Fitting an antibody to the helical face of BH3262

This site on BH3262, a protein from Halalkalibacterium halodurans, asks a binder to meet two kinds of chemistry at once. Its mostly helical surface mixes leucines and alanines, which favor burial, with charged side chains that need polar partners once water is displaced. All structures and outcomes here come from computation, not experiment.

The target sequence is: MLNNTHKLGLLKDLLQGQDADQYMTLDQARQIDELTLAMMNDPNLSADVQATLESIQSKLEHNTSPFLASDVEQWLSELDHQ

The starting antibody Fv is: VH: EVQLVESGGGLVQPKGSLKLSCAASGFTFSDYEMNWVRQAPGKGLEWVARIVTFRGEVATYYADSVKDRFTISRDDSQSMLYLQMNNLKTEDTAMYYCVRPPGYWGDEDDDDYGEYWGQGTLVTVSA VL: DIQMTQSTSSLSASLGDRVTISCRASQDILKLVNWYQQKPDGTVKVLIYYTSVLDSGVPSRFSGSGSGTDYSLTISNLEQEDIATYFCQQYKKPNLTFGGGTKLEIK

This is the structural model for those sequences.
């Protein structure tokens, strides 16, 4: 069972993996989407984490494109401060 | 209750073709990635193919051993998963399983994130 | 594809033992590994997601660990029902791969 601490760790690893590969598959986009949506409705997460999750969501696309490295770097930094 | 029931296995000659089916019930089929996994007699598990749907787009992935010979497809209106197998080889002999991998969109108590396997259907490729 | 190697294909142990099953990936898989149990009757279930997260209903005597290329499954206090074959599986790449499996038997 993934709790929010596990989901956050998985999200960070998926983001790092996508950034290192400079490639995003539809499968990777789906996993990131599912994790972010599952976490966004949790009242125990800080507003800063929720804002980061919203930013990730807003930049997911139907035709999966790699995230910008600067976005991933910023998101990972923001998620690490939680 | 989630159920996955495979069918279409049988005895086939090398270079022949066979189409496997998996009837799914007990969940919203269109929301899930679906997989085929196989196990040759006395051997380990081998992933065969995946079909992923996201925001109306579909991607398919194949193990190198079956690429260009096998085609995974789905019919969401009928809740059916398929595996078209062409140019079959003796090394394709295996039990073939329909698998619904977990989803991550629920919380800890959500029934939707579990992984489910069907009973399998046997494919035998022999001369 | 990422190759997953379980160097021990068969392992014998006594009831109550602690056993560790190893799995090595051909490249860094960033903890994106699951562990599966296949009982002698052929039924398969996932035990562990994401290196160390137990699936619902899996006994706490099962645990997983690892990072980078090296991962392991540990069963403490081995019980008769733990007789099975255990597989690791990576999902770092879209082309999934299983390890070759480790069959666990009771002496």
């Amino acid at each position: 069972m993934l709790n929010n601490t596990h989901k956050l760790g998985l999200l960070k690893d998926l983001l790092q993996g996508q950034d290192a590969d400079q490639y995003m598959t539809l499968d990777q986009a789906r996993q990131i989407d599912e994790l972010t949506l599952a976490m966004m409705n949790d009242p125990n997460l800080s507003a800063d984490v929720q804002a980061t999750l919203e930013s990730i969501q807003s930049k997911l696309e139907h035709n999966t494109s790699p995230f910008l490295a600067s976005d991933v770097e910023q998101w990972l930094s923001e998620l690490d401060h939680q | 209750e989630v159920q996955l029931v495979e069918s279409g296995g049988g005895l086939v000659q090398p270079k022949g073709s066979l189409k496997l089916s998996c009837a799914a019930s007990g969940f919203t089929f269109s929301d899930y990635e679906m997989n085929w996994v196989r196990q040759a007699p006395g051997k380990g598990l081998e992933w065969v193919a995946r079909i992923v749907t996201f925001r109306g787009e579909v991607a398919t992935y194949y193990a190198d051993s079956v690429k260009d010979r096998f085609t995974i497809s789905r019919d969401d209106s009928q809740s059916m998963l398929y595996l078209q197998m062409n140019n079959l080889k003796t090394e394709d002999t295996a039990m073939y399983y329909c698998v619904r991998p977990p989803g991550y969109w629920g919380d800890e108590d959500d029934d939707d994130y579990g992984e489910y396997w069907g009973q399998g259907t046997l494919v035998t490729v022999s001369a | 594809d990422i190759q997953m190697t379980q160097s021990t294909s068969s392992l014998s142990a006594s009831l109550g033992d602690r056993v560790t099953i190893s799995c090595r990936a051909s490249q860094d898989i960033l903890k994106l590994v699951n562990w599966y149990q296949q009982k002698p009757d052929g039924t398969v279930k996932v035990l562990i997601y994401y290196t160390s997260v137990l699936d619902s209903g899996v006994p706490s005597r099962f645990s997983g660990s690892g990072s980078g290329t090296d991962y392991s499954l540990t069963i403490s206090n081995l019980e008769q029902e733990d007789i099975a074959t255990y597989f690791c599986q990576q999902y770092k790449k879209p082309n999934l791969t299983f390890g070759g499996g480790t069959k666990l038997e009771i002496k």

Numbering is sequential along each chain, with no antibody scheme applied. Binder residues are marked heavy or light, and each mutant is compared with the parent, the best design so far.

We begin with light Y50M, in CDR-L2. The tyrosine lies against target G9, L10 and D13, hydrogen bonding to the backbone of the first two and to D13. Applied to the parent, the substitution is predicted to disfavor binding. The mutant cannot be placed reliably on the target, so its contacts are unknown, but methionine has neither a ring nor a good hydrogen-bond donor. The tyrosine stays.

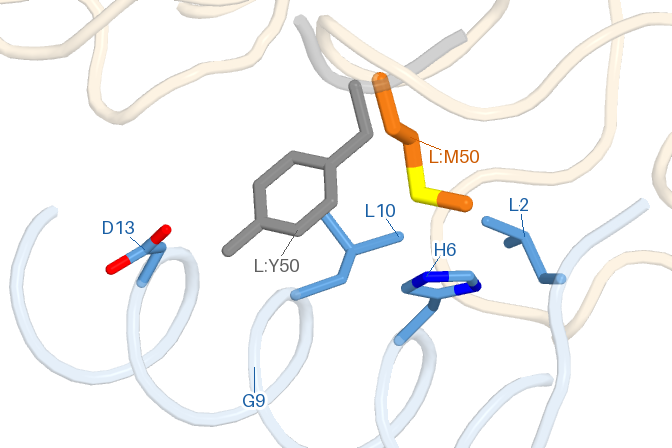
Light Y50M, overlaid on the parent's pose near target G9, L10 and D13, with the old side chain gray, the new one orange and target residues blue. The close-ups each come from a single predicted structure, whose polar contacts are dashed; the text follows the consensus of the predictions, so the two can differ.

Light L30F changes a CDR-L1 leucine that only grazes target D13 and G17. Here the prediction is that binding goes up. The phenylalanine rests on target Q16, G17 and A20, and light K92 also reaches G17. Glycine and alanine leave a helix surface exposed, which probably suits a flat ring. This mutant becomes the parent.

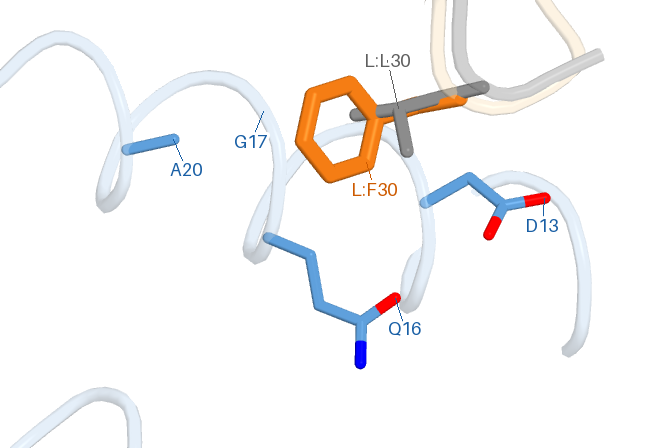
Light L30F with target D13, Q16, G17 and A20.

The next mutant combines heavy D110G with light K31R. The CDR-H3 aspartate has no lasting target contact, while the lysine leans against target D13. The pair is predicted to make the binder more potent. The arginine forms a salt bridge with D13, and the glycine stays clear of the target. The bridge is a plausible cause, but shedding negative charge near an acidic target could also help. Both substitutions are kept.

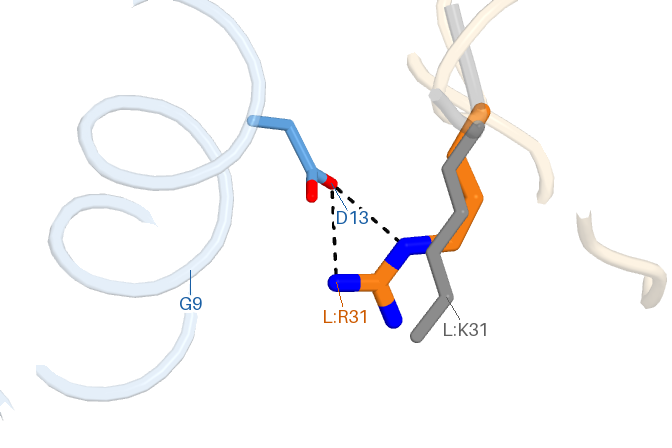
Light K31R with target G9 and D13.

Heavy T53N/Y104G comes with light Y50W. Heavy T53 brushes target R30, heavy Y104 hydrogen bonds to R30 and meets Q31, and light Y50 holds the contacts described above. In the modelled complex, this mutant binds about as favorably as the parent. The asparagine still brushes R30, and the glycine only skims target E34. The tryptophan covers target H6, G9, L10 and D13, keeping the D13 hydrogen bond but losing those to the backbone. Another ring with a donor seems tolerable, though gains and losses may cancel. None is kept.

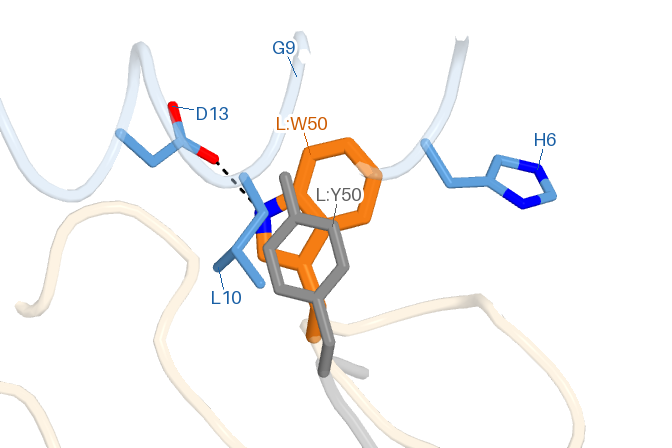
Light Y50W with target H6, G9, L10 and D13.

Heavy V58I enlarges a CDR-H2 valine at the fringe of target L26. The result is predicted to bind about as tightly as the parent. Isoleucine makes the same glancing contact, so the added carbon apparently finds nothing to fill. The parent stands.

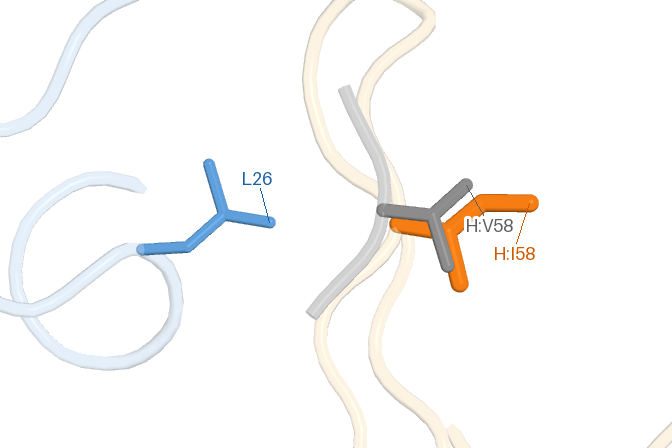
Heavy V58I with target L26.

Heavy F54W alters a CDR-H2 ring seated on target L26, A29, R30 and D33. With it installed, the binder is expected to be superior. Tryptophan retains those contacts, extends to target T64 and hydrogen bonds to D33. Its indole offers both nonpolar surface and an NH donor, a likely match for a greasy patch edged by a carboxylate. It is carried forward.

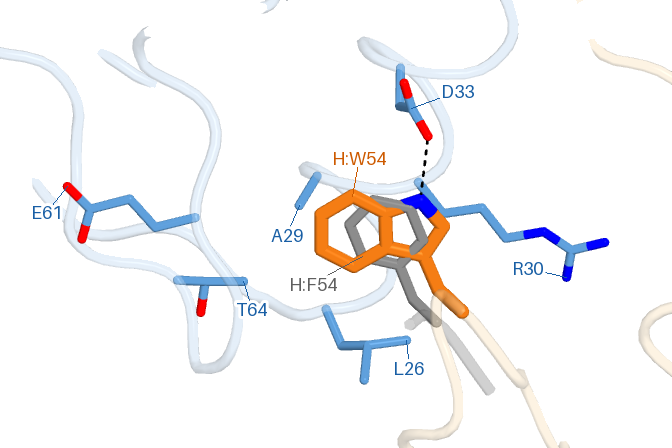
Heavy F54W with target L26, A29, R30, D33 and T64.

Heavy W54E exchanges that tryptophan, with its broad packing and its bond to target D33, for an acid. The substitution is predicted to disfavor binding. Glutamate still meets target L26, R30 and D33, but loses A29 and T64 and sets negative charge beside D33. Repulsion and reduced burial probably both contribute, and the tryptophan remains.

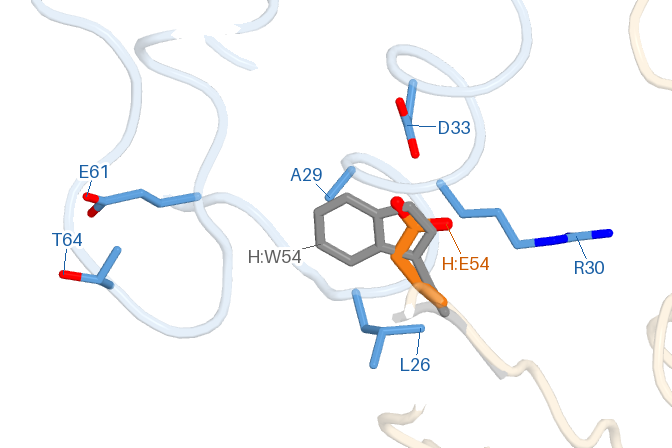
Heavy W54E with target L26, A29, R30, D33 and T64.

Heavy D109Q neutralizes a CDR-H3 aspartate that forms a salt bridge with target K7. The computed call is that binding is essentially flat. Glutamine finds no stable partner, which suggests that this bridge is worth little, as is common for ion pairs exposed to water. The parent is unchanged.

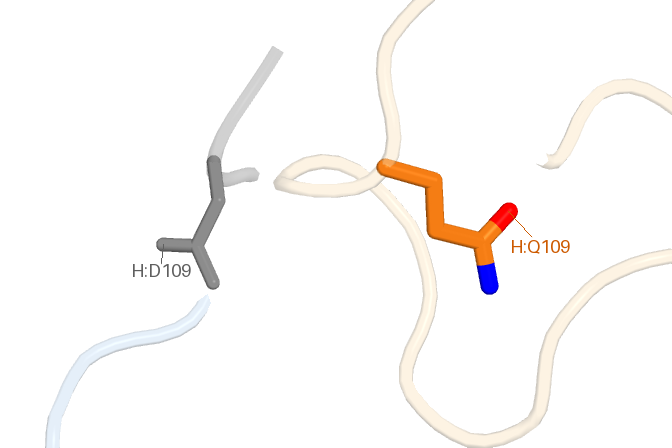
Heavy D109Q, with the old binder overlaid on the new pose and no target residue near enough to draw.

Heavy W105Y is joined by light F30L/R31K. The tryptophan hydrogen bonds through its backbone to target H6 and contacts K7, L10, E34, L35 and A38. Light F30 covers target Q16, G17 and A20, and light R31 pairs with D13. Together the substitutions are predicted to leave the binder far less potent. The tyrosine keeps only E34, L35 and A38, and the leucine just grazes D13 and G17, while the lysine preserves the salt bridge. Lost packing is the likely cause, though this mutant cannot say which loss matters more. It is dropped.

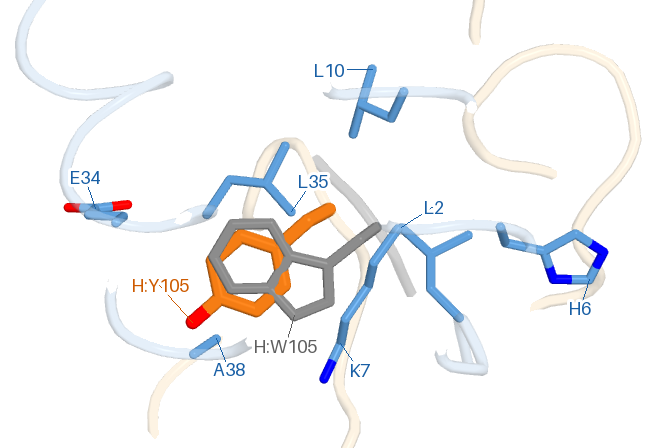
Heavy W105Y with target H6, K7, L10, E34, L35 and A38.

Heavy V52A trims a CDR-H2 valine that sits against target L26 and R30. In the model, the mutant binds less favorably than the parent. Alanine hardly reaches L26, and heavy Y61 loses its packing on target D27. The valine's branches probably fill space that a lone methyl cannot, and it is retained.

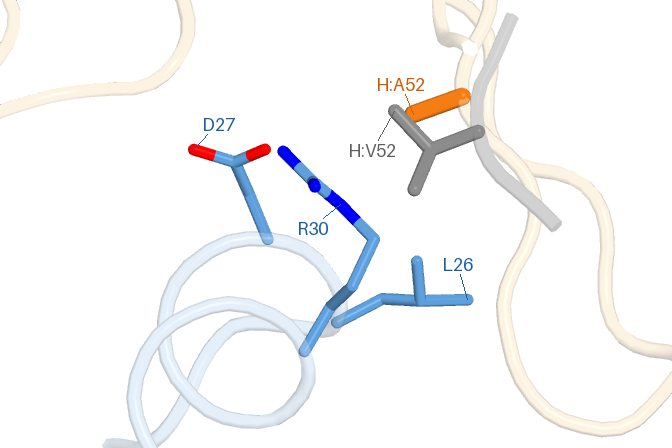
Heavy V52A with target L26, D27 and R30.

Light F30L now comes alone, taking the ring off target Q16, G17 and A20. The resulting binder is predicted to be much looser than the parent. Leucine makes only marginal contact, light K92 leaves G17, and the salt bridges from light R31 to target D13 and light K93 to target D21 disappear. The ring thus seems to steady its neighbors, and its removal could by itself explain the earlier mutant containing light F30L. Phenylalanine stays.

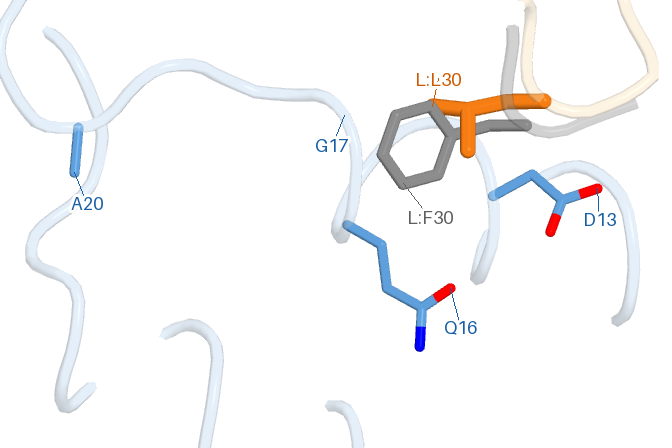
Light F30L with target D13, Q16, G17 and A20.

Heavy E108D is paired with light R31S. The glutamate skims target H6, and the arginine forms its salt bridge with target D13. With both installed, the binder is expected to be inferior. The aspartate brushes target M1 and L2, the serine scarcely reaches D13, and heavy W105 slips off target L10. The missing bridge is the simplest explanation, although neither substitution is tested alone. Neither is kept.

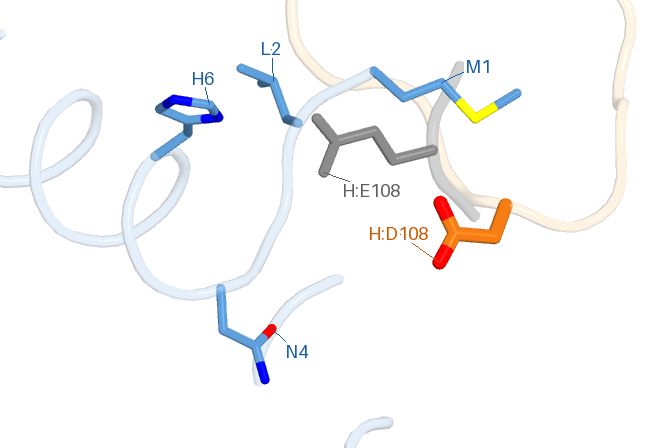
Heavy E108D with target M1, L2, N4 and H6.

Heavy Y104L/W105M/D107R reworks CDR-H3. In this parent, heavy Y104 hydrogen bonds to target D27 and meets Q31, heavy W105 spans target H6, K7, L10, E34, L35 and A38, and heavy D107 has no steady partner. The set is predicted to favor binding. Leucine now contacts target L10 and Q31, while methionine lies on K7, E34, L35 and A38. The methionine and arginine form backbone-to-backbone hydrogen bonds with target L2 and M1, respectively. Aliphatic side chains may let the loop settle against the target's N-terminus, and the added positive charge may help, but the credit cannot be divided. All three enter the parent.

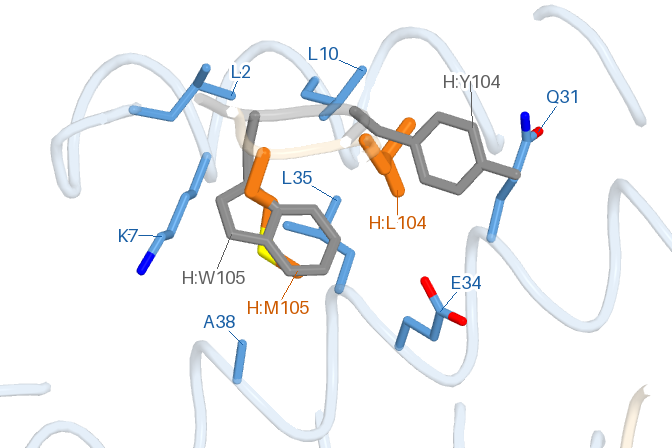
Heavy Y104L/W105M with target L2, K7, L10, Q31, E34, L35 and A38.

Heavy L104P comes with light F30M. The leucine rests on target L10 and Q31, and the phenylalanine on target Q16, G17 and A20. The prediction is that binding falls sharply. Proline only skims target E34, and heavy M105 loses its hold on target L2, L35 and A38, perhaps because proline constrains the loop. The new methionine meets target D13 and Q16 but leaves G17 and A20 uncovered. Either substitution could be responsible, and both are discarded.

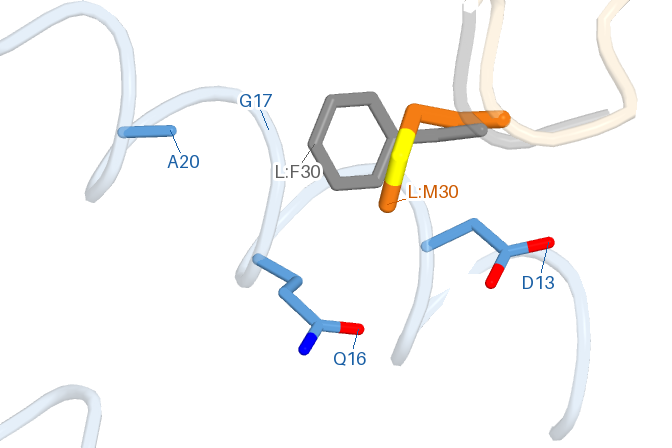
Light F30M with target D13, Q16, G17 and A20.

Light R31H/Y91S replaces the arginine paired with target D13 and a CDR-L3 tyrosine that brushes target L10 and Q31. The pair is predicted to make the binder less potent. Histidine touches D13 and hydrogen bonds to it, serine has no lasting contact, and heavy M105 loses its backbone bond to target L2. A mostly neutral histidine may be a poorer partner for aspartate, though losing the tyrosine could matter too. The parent is retained.

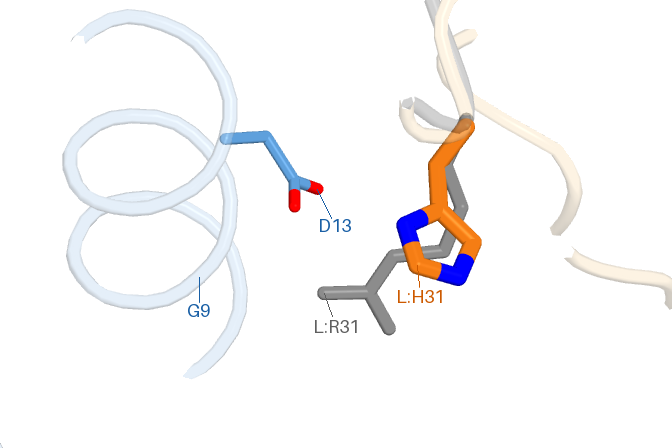
Light R31H with target G9 and D13.

The best design carries heavy F54W/Y104L/W105M/D107R/D110G and light L30F/K31R. It has a confidently modelled interface and is predicted to bind far better than the starting antibody.

Its sequence is: VH: EVQLVESGGGLVQPKGSLKLSCAASGFTFSDYEMNWVRQAPGKGLEWVARIVTWRGEVATYYADSVKDRFTISRDDSQSMLYLQMNNLKTEDTAMYYCVRPPGLMGREDGDDYGEYWGQGTLVTVSA VL: DIQMTQSTSSLSASLGDRVTISCRASQDIFRLVNWYQQKPDGTVKVLIYYTSVLDSGVPSRFSGSGSGTDYSLTISNLEQEDIATYFCQQYKKPNLTFGGGTKLEIK

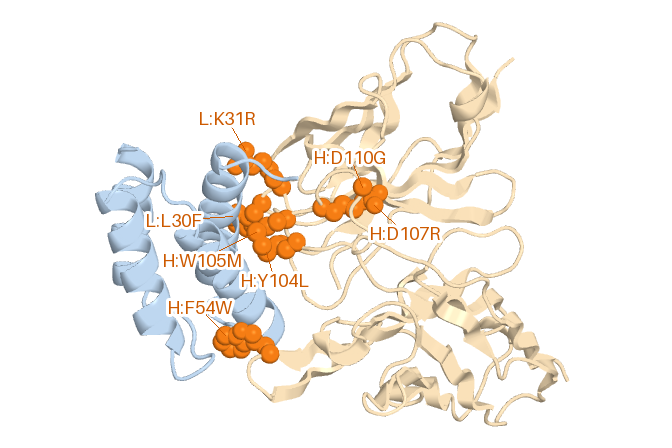
The final complex, with the target pale blue, the binder pale orange and side chains that differ from the start as orange spheres.

The predictions favor aromatic rings at the main packing sites: phenylalanine at light 30 over target G17 and A20, tryptophan at heavy 54 between target L26 and D33, and a ring with a hydrogen-bond donor at light 50 against target G9, L10 and D13. They also favor valine over alanine at heavy 52. With less certainty, since the substitutions came in groups, they favor a positive side chain at light 31 facing target D13, and leucine, methionine and arginine at heavy 104, 105 and 107. Heavy 58 and 109 appear indifferent to the changes tried.

The predictions argue against an acid at heavy 54, methionine at light 50 and leucine at light 30. Methionine at light 30, proline at heavy 104 and serine or histidine at light 31 are also suspect, although each is seen only alongside another substitution.